The target, from a Blautia PTS sugar transporter: MITRKIKIETISKVKDFVNEISKVDVNADLSNPDRRYIVDAKSILGILSLDISHVMNLTIYDEEKNAGKYEKIFEEFGVRDNN

The starting binder, an antibody Fv: VH: EVQLVESGGGLVQPGGSLRLSCAASGFTSTLPMIHWVRQAPGKGLEWVASIIDALDMISYADSVKGRFTISADTSKNTAYLQMNSLRAEDTAVYYCARTDFGGPPGTAILYWGQGTLVTVSS VL: DIQMTQSPSSLSASVGDRVTITCRASQSVTFFLAWYQQKPGKAPKLLIYSADNLQSGVPSRFSGSRSGTDFTLTISSLQPEDFATYYCQQSRVLPFTFGQGTKVEIK

Computed backbone of the complex, before any changes:
């Protein structure tokens, strides 16, 4: 599984995120940091049920060696690891 | 004090049309989803349609597709249900209902209006 | 579409009884399951959201639980004001769907 921290923040970015994640041909999940609720990352209703103003965990059900396939999503929505 | 108030119900003949309105007041949420949910006399609840106007997202129950149109006028805090080609089986109390995203209670329907009766009869 | 099947359709109980109502989803809804209470002539009222969370202002005698696609609403000690019809509803995917309802009556 590939897990990355992401931010969406705004309604317009929700649309952009759904457009990009819908191109992923494997399952993907999204959760707030507490992972109390895990939603389908491709579901706009699921995403909206979360607190999108904060950092979230994106999980793509693919092998870590394939992470390069998703580089556009990680670059557009990813949270930098270190300051 | 939040409130949803439906209006526009009444008696109509089969094949006729009605327009329902749902006036919202007192809400501070920035991303509402408005629903119409109906209940035939003595029957259960049936979801009819929903709109998230900010996302241009609209959905209908199969039983009403092509006949009903949901819309919103955010400047008036009002949602509408245009009902065309009405049938006897559309007879129900129609509730306006609302979900506010971004926290509890998630996708559940927290706010309900009082309902407006639509009777489709010859 | 996801079908929601409630049981029983009705039940009779006495004040103080423990009441359990079940709802089965035809497909996974994960935690996107709500319970509503409706009294005659009134709009539904949200009781439980996200399968097991009590809505603000709802008495603690109400609780919800999930086991896979099976959901339960429990009233631990039935009160006179709890005689009503109860509905489950999934909100994972459109169309949103309700169970057919369970009428709770005084024995």
């Amino acid at each position: 599984m590939i897990t990355r921290k992401i931010k969406i923040e705004t309604i317009s970015k929700v649309k952009d995120f759904v457009n990009e994640i819908s191109k992923v041909d494997v399952n993907a999940d999204l959760s707030n940091p507490d992972r109390r609720y895990i939603v389908d990352a491709k579901s706009i209703l699921g995403i909206l049920s979360l607190d999108i103003s904060h950092v979230m965990n994106l999980t793509i059900y693919d092998e870590e060696k394939n992470a390069g396939k998703y580089e556009k999503i990680f670059e557009e929505f990813g949270v930098r690891d270190n300051n | 004090e939040v409130q949803l108030v439906e209006s526009g119900g009444g008696l109509v003949q089969p094949g006729g049309s009605l327009r329902l309105s749902c006036a919202a007041s007192g809400f501070t949420s920035t991303l509402p989803m408005i629903h119409w949910v109906r209940q035939a006399p003595g029957k259960g609840l049936e979801w009819v349609a929903s709109i998230i106007d900010a996302l241009d997202m609209i959905s209908y129950a199969d039983s009403v597709k092509g006949r009903f149109t949901i819309s919103a006028d955010t400047s008036k805090n009002t949602a509408y249900l245009q009902m065309n080609s009405l049938r006897a089986e559309d007879t129900a109390v129609y509730y306006c209902a609302r979900t506010d995203f971004g926290g509890p209670p998630g996708t559940a329907i927290l706010y309900w209006g009082q309902g407006t009766l639509v009777t489709v009869s010859s | 579409d996801i079908q929601m099947t409630q049981s029983p359709s009705s039940l009779s109980a006495s004040v103080g009884d423990r009441v359990t109502i079940t709802c089965r989803a035809s497909q996974s809804v994960t935690f996107f399951l709500a319970w509503y209470q409706q009294k005659p002539g009134k709009a539904p009222k949200l009781l439980i959201y996200s399968a097991d969370n009590l809505q603000s202002g709802v008495p603690s005698r109400f609780s919800g639980s999930r086991s896979g696609t099976d959901f339960t609403l429990t009233i631990s000690s039935l009160q006179p004001e709890d005689f009503a019809t109860y509905y489950c509803q999934q909100s994972r995917v459109l169309p949103f769907t309700f169970g057919q309802g369970t009428k709770v009556e005084i024995k």

Numbering runs sequentially along each chain. Binder residues are marked heavy or light, and all others belong to the target. Every structure and binding outcome here is computed rather than measured in a laboratory.

The site combines hydrophobic helix residues (Ile11, Ile44, Leu45 and Leu48) with a loop running from Arg36 to Ser43. At the start, heavy Met33, heavy Met57, light Leu94 and light Phe96 surround Leu45, while light Phe31 and light Phe32 lie against the loop.

If we introduce heavy p.Phe101Asp, we see looser predicted binding, so the starting design remains the running best. The phenylalanine rests on target Leu48. The aspartate instead meets Thr10 and hydrogen-bonds to the Ile11 backbone, in a shifted pose where heavy Met33 loses Leu45. The new bond seems poor compensation for the hydrophobic packing given up.

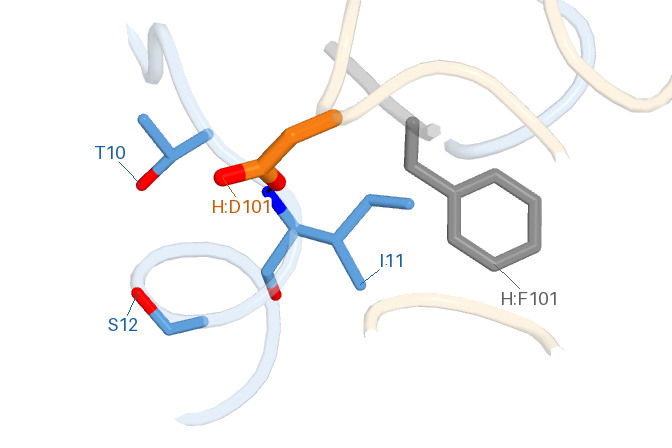
Heavy p.Phe101Asp is shown with the old side chain gray, the new one orange, and target Thr10, Ile11 and Ser12 blue. Throughout, dashed lines are the polar contacts of just the one model drawn; only those that persist from model to model count as bonds in the text.

Here is the call for light p.Phe32Gln: predicted binding is up. The ring lies against target Val39 and Ser49, whereas glutamine keeps Ser49 and hydrogen-bonds to the Leu45 backbone. An amide can satisfy a backbone polar group as a phenyl ring cannot, which may explain the gain. This mutation is carried forward.

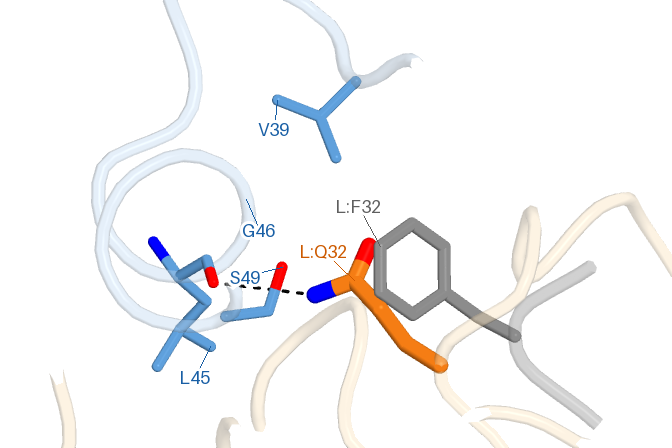
Light p.Phe32Gln appears with target Val39, Leu45, Gly46 and Ser49.

For heavy p.Leu31Val with light p.Ser91Asp and light p.Arg92Val, the computed consequence is that binding worsens. Heavy Val31 picks up target Ile11, while both light positions only graze the target before and after. These contacts do not explain the loss, and no single mutation can be blamed. All three are dropped.

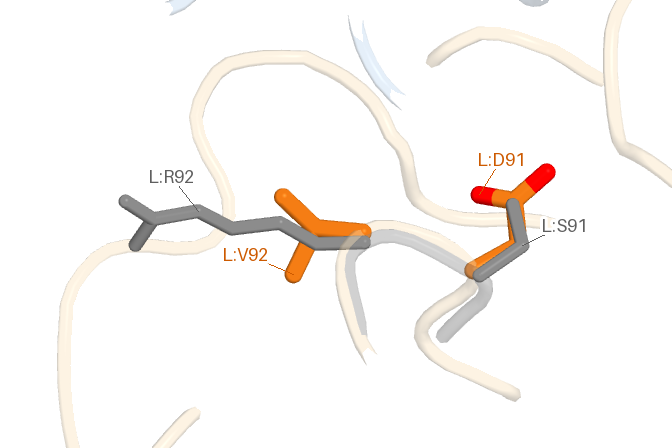
Light p.Arg92Val and light p.Ser91Asp have no target residue close enough to draw.

Against the target, the light p.Phe31Leu variant is predicted to perform worse than the running best. Phenylalanine spans target Tyr37, Val39, Ser49 and Leu50. Leucine reaches only Tyr37, and light Asn53 loses its hydrogen bond to that residue. The broad ring, which stays, apparently bridges surfaces that leucine cannot.

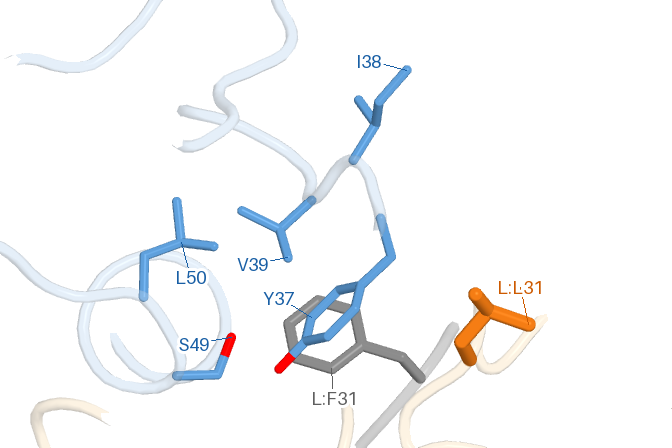
Light p.Phe31Leu is drawn with target Tyr37, Ile38, Val39, Ser49 and Leu50.

If we combine heavy p.Leu31Val, light p.Thr30Ser and light p.Ser91Asp, modelled binding loosens. Heavy Val31 again finds target Ile11, and light Ser30 brushes Ile38 as threonine does. Light Asp91 has no stable partner, and light Gln32 loses its bond to the Leu45 backbone. That loss may matter, but its cause is not isolated, and the set is discarded.

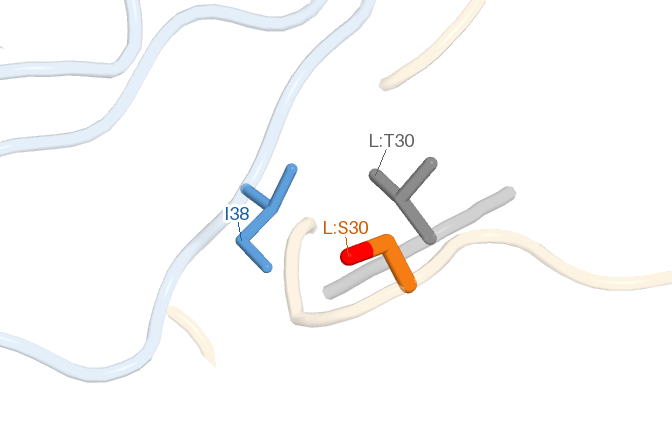
Light p.Thr30Ser is shown beside target Ile38.

The call for light p.Phe96Ile is that predicted binding is down. This ring in the third light-chain binding loop presses on target Leu45, and isoleucine makes no lasting contact. A shorter side chain that branches near the backbone probably lacks the reach, so phenylalanine remains.

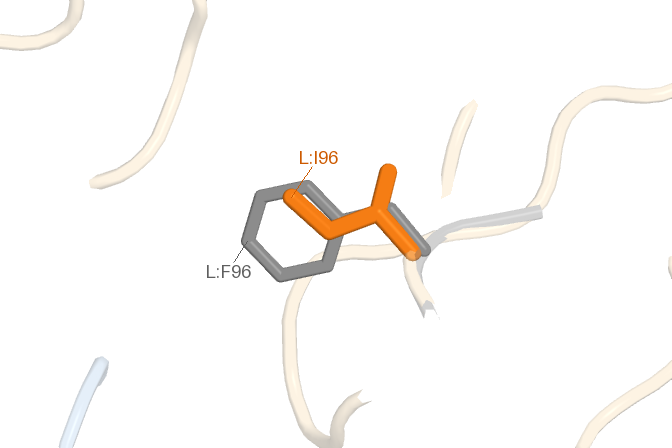
Light p.Phe96Ile appears with no target residue near enough to show.

With heavy p.Asp56Glu, the prediction is that binding holds. Aspartate forms a salt bridge with target Lys15, which the longer glutamate does not maintain. Either the bridge contributes little, or a regained contact between light Leu94 and target Leu45 offsets it. The running best is unchanged.

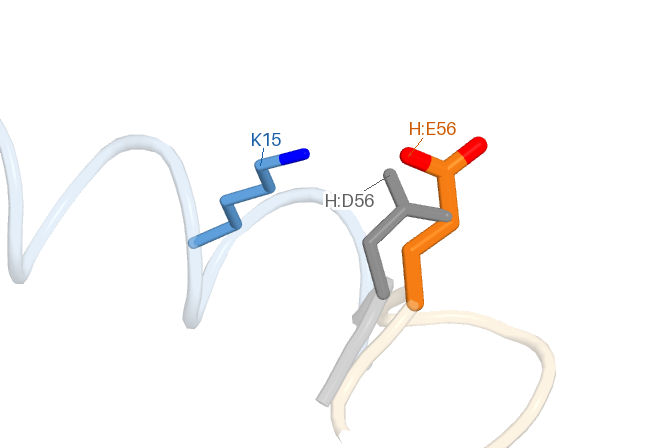
Heavy p.Asp56Glu is drawn with target Lys15.

The light p.Arg92Glu variant fares worse than the running best in predicted binding and is set aside. Both side chains merely skim target Ser43 and Leu45, but light Gln32 again loses its bond to the Leu45 backbone. The charge reversal may therefore act indirectly.

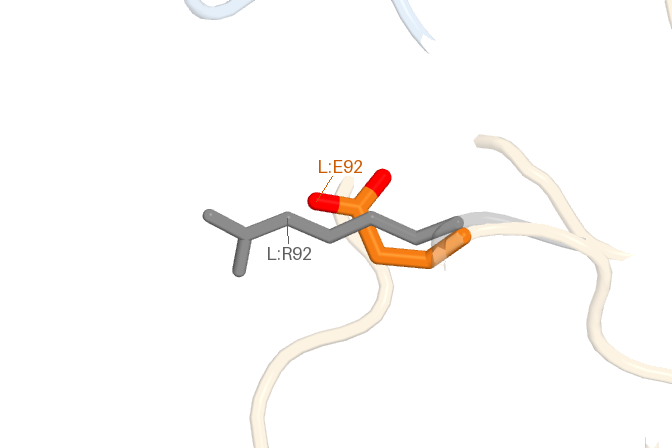
Light p.Arg92Glu is shown without target residues, none being close enough.

If we introduce light p.Phe31Val, light p.Val93Ile and light p.Phe96Ile together, we see looser computed binding. Light Val31 trades the ring's broad footprint for a glancing touch on target Ile38, and neither isoleucine holds Leu45. Light Gln32 also loses its contacts with Leu45 and Ser49. Removing two rings plausibly outweighs the gains at heavy Leu55 and light Thr30, and nothing is kept.

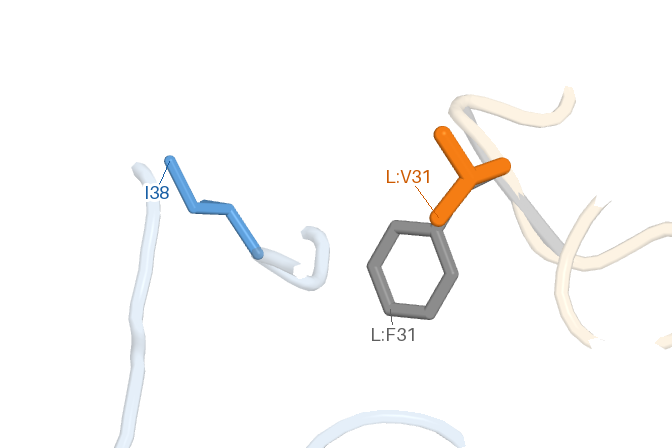
Light p.Phe31Val appears beside target Ile38.

Here is the call for light p.Thr30Ser, light p.Phe31Tyr and light p.Val93Gly: predicted binding is up, and all three enter the running best. Where threonine only brushes target Ile38, light Ser30 hydrogen-bonds to Asp29 and rests on Asp40. Light Tyr31 leaves the phenylalanine's partners for Ile38, while light Gly93 remains marginal.

The pose also shifts. Heavy Leu55 moves from target Lys15 to Leu48, heavy Phe101 gains Ser49, and heavy Gly103 bonds to Ser49 backbone to backbone. The benefit may come from this reseating as a whole, and no one mutation can claim it.

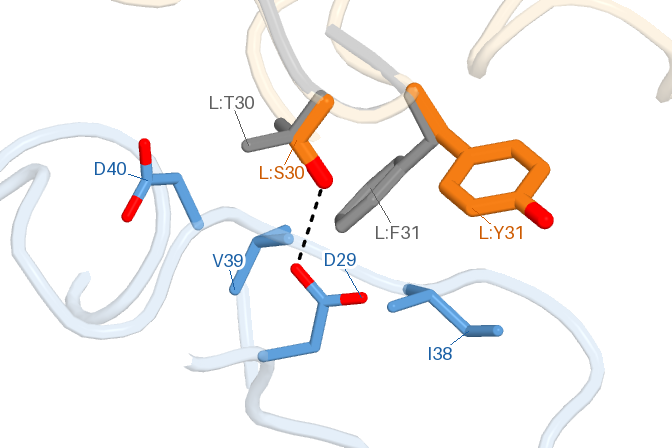
Light p.Phe31Tyr and light p.Thr30Ser are drawn with target Asp29, Ile38, Val39 and Asp40.

For light p.Arg92Val alone, the computed consequence is that binding improves, and it is carried forward. In the new pose, arginine contacts target Asp40 and Ser43 and forms a salt bridge with Asp40. Valine gives up the bridge but retains the packing on Asp40 and the hydrogen bond from its own backbone to Ser43. A compact, less flexible residue may hold that backbone in place more readily. Its earlier appearance in a losing design involved other mutations and a different pose.

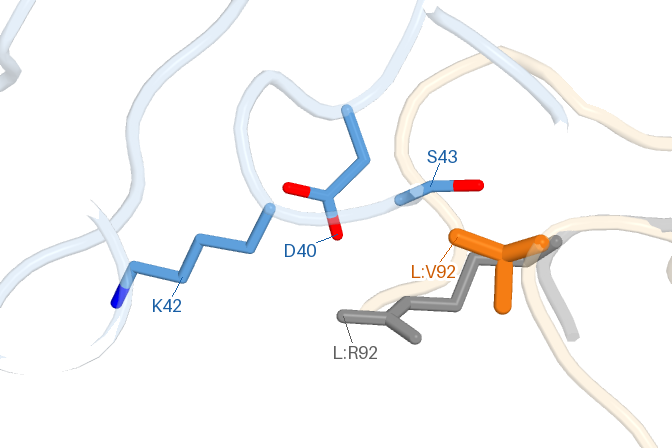
Light p.Arg92Val is shown with target Asp40, Lys42 and Ser43.

Against the target, the light p.Phe96Leu variant is predicted to perform on par with the running best, which keeps phenylalanine. Leucine only grazes target Leu45, but light Leu94 now packs there and may compensate. No such compensation appears with isoleucine, although that was tried in the earlier pose.

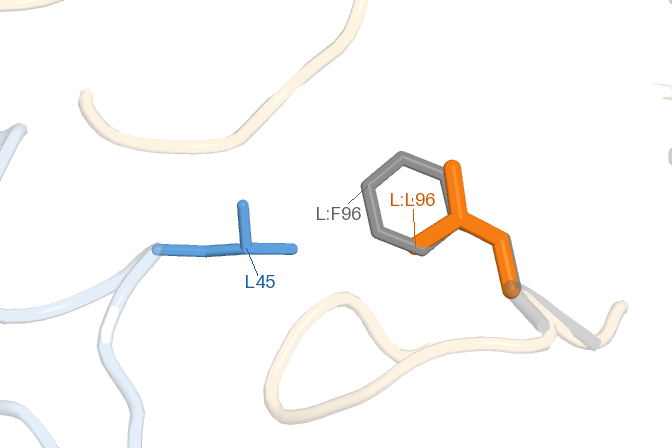
Light p.Phe96Leu appears with target Leu45.

If we introduce heavy p.Phe101Lys, light p.Ser50Val and light p.Asn53Trp, expected binding is looser. Lysine abandons the ring's contacts with target Leu45, Leu48 and Ser49, and heavy Gly102 and heavy Gly103 lose their backbone bonds. Light Val50 has less contact with Tyr37 than serine, while light Trp53 keeps the bond to the Arg36 backbone and adds packing on Arg36 and Tyr37. Disruption of the heavy loop is a plausible cause, though not an isolated one, and the set is dropped.

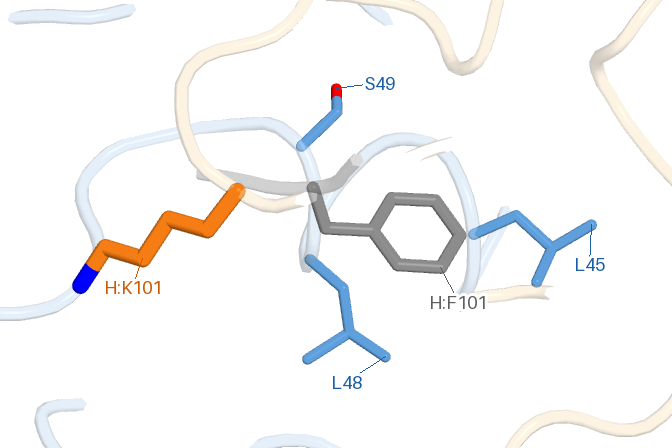
Heavy p.Phe101Lys is drawn with target Leu45, Leu48 and Ser49.

The call for light p.Gly93Val is that predicted binding is flat. Glycine scarcely reaches target Leu45, and the restored valine has no consistent partner. Glycine stays, although this reversal suggests the running best does not depend on it.

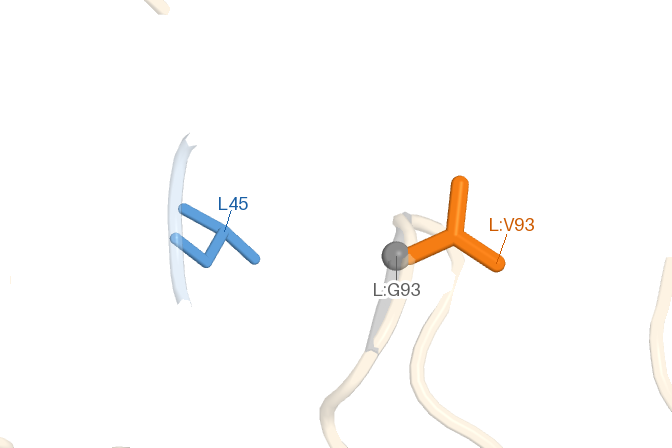
Light p.Gly93Val is shown with target Leu45.

With light p.Val92Leu, modelled binding worsens sharply, and valine is retained. Leucine loses both the packing on target Asp40 and the backbone bond to Ser43. The pose shifts, with heavy Leu55 returning to Ile11 and Lys15 and heavy Phe101 losing Leu45 and Ser49. Since the longer arginine can make the local contacts, shape seems a likelier problem than length alone.

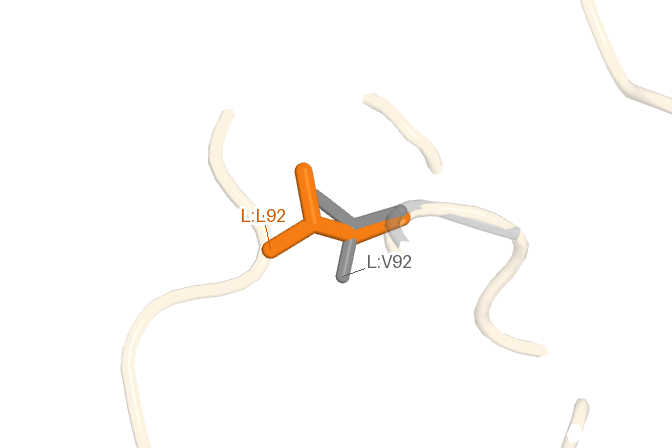
Light p.Val92Leu appears with no target residue within drawing distance.

The best design overall carries light p.Thr30Ser, p.Phe31Tyr, p.Phe32Gln, p.Arg92Val and p.Val93Gly, with the heavy chain unchanged. It is predicted to bind far better than the start, through a confidently modelled interface.

Its sequence: VH: EVQLVESGGGLVQPGGSLRLSCAASGFTSTLPMIHWVRQAPGKGLEWVASIIDALDMISYADSVKGRFTISADTSKNTAYLQMNSLRAEDTAVYYCARTDFGGPPGTAILYWGQGTLVTVSS VL: DIQMTQSPSSLSASVGDRVTITCRASQSVSYQLAWYQQKPGKAPKLLIYSADNLQSGVPSRFSGSRSGTDFTLTISSLQPEDFATYYCQQSVGLPFTFGQGTKVEIK

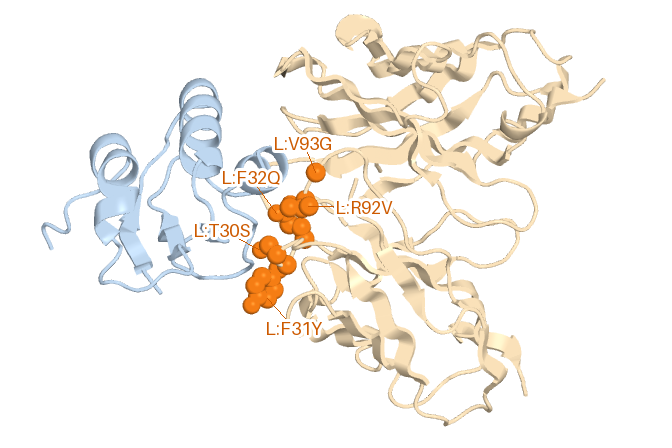
The final complex shows the target in pale blue, the binder in pale orange and the mutated side chains as orange spheres.

The predictions favor hydrophobic cover for target Ile44, Leu45 and Leu48. Heavy Phe101 is central, supported by heavy Met33, heavy Leu55, heavy Met57 and light Phe96, where leucine is also tolerated. Beside them, heavy Gly102 and heavy Gly103 pair with the backbone of Leu48 and Ser49.

Around the target loop, they favor uncharged hydrogen-bonding partners. Light Ser30 engages Asp29 and Asp40, and light Gln32 ends up bonded to Ser43 and the Asp40 backbone. An aromatic residue suits light position 31, and compact valine suits light position 92, whose backbone meets Ser43.

They argue against charge at heavy position 101, smaller aliphatic residues at light 31, isoleucine at light 96, and glutamate or especially leucine at light 92. Neither the salt bridge to target Lys15 nor the one to Asp40 appears necessary.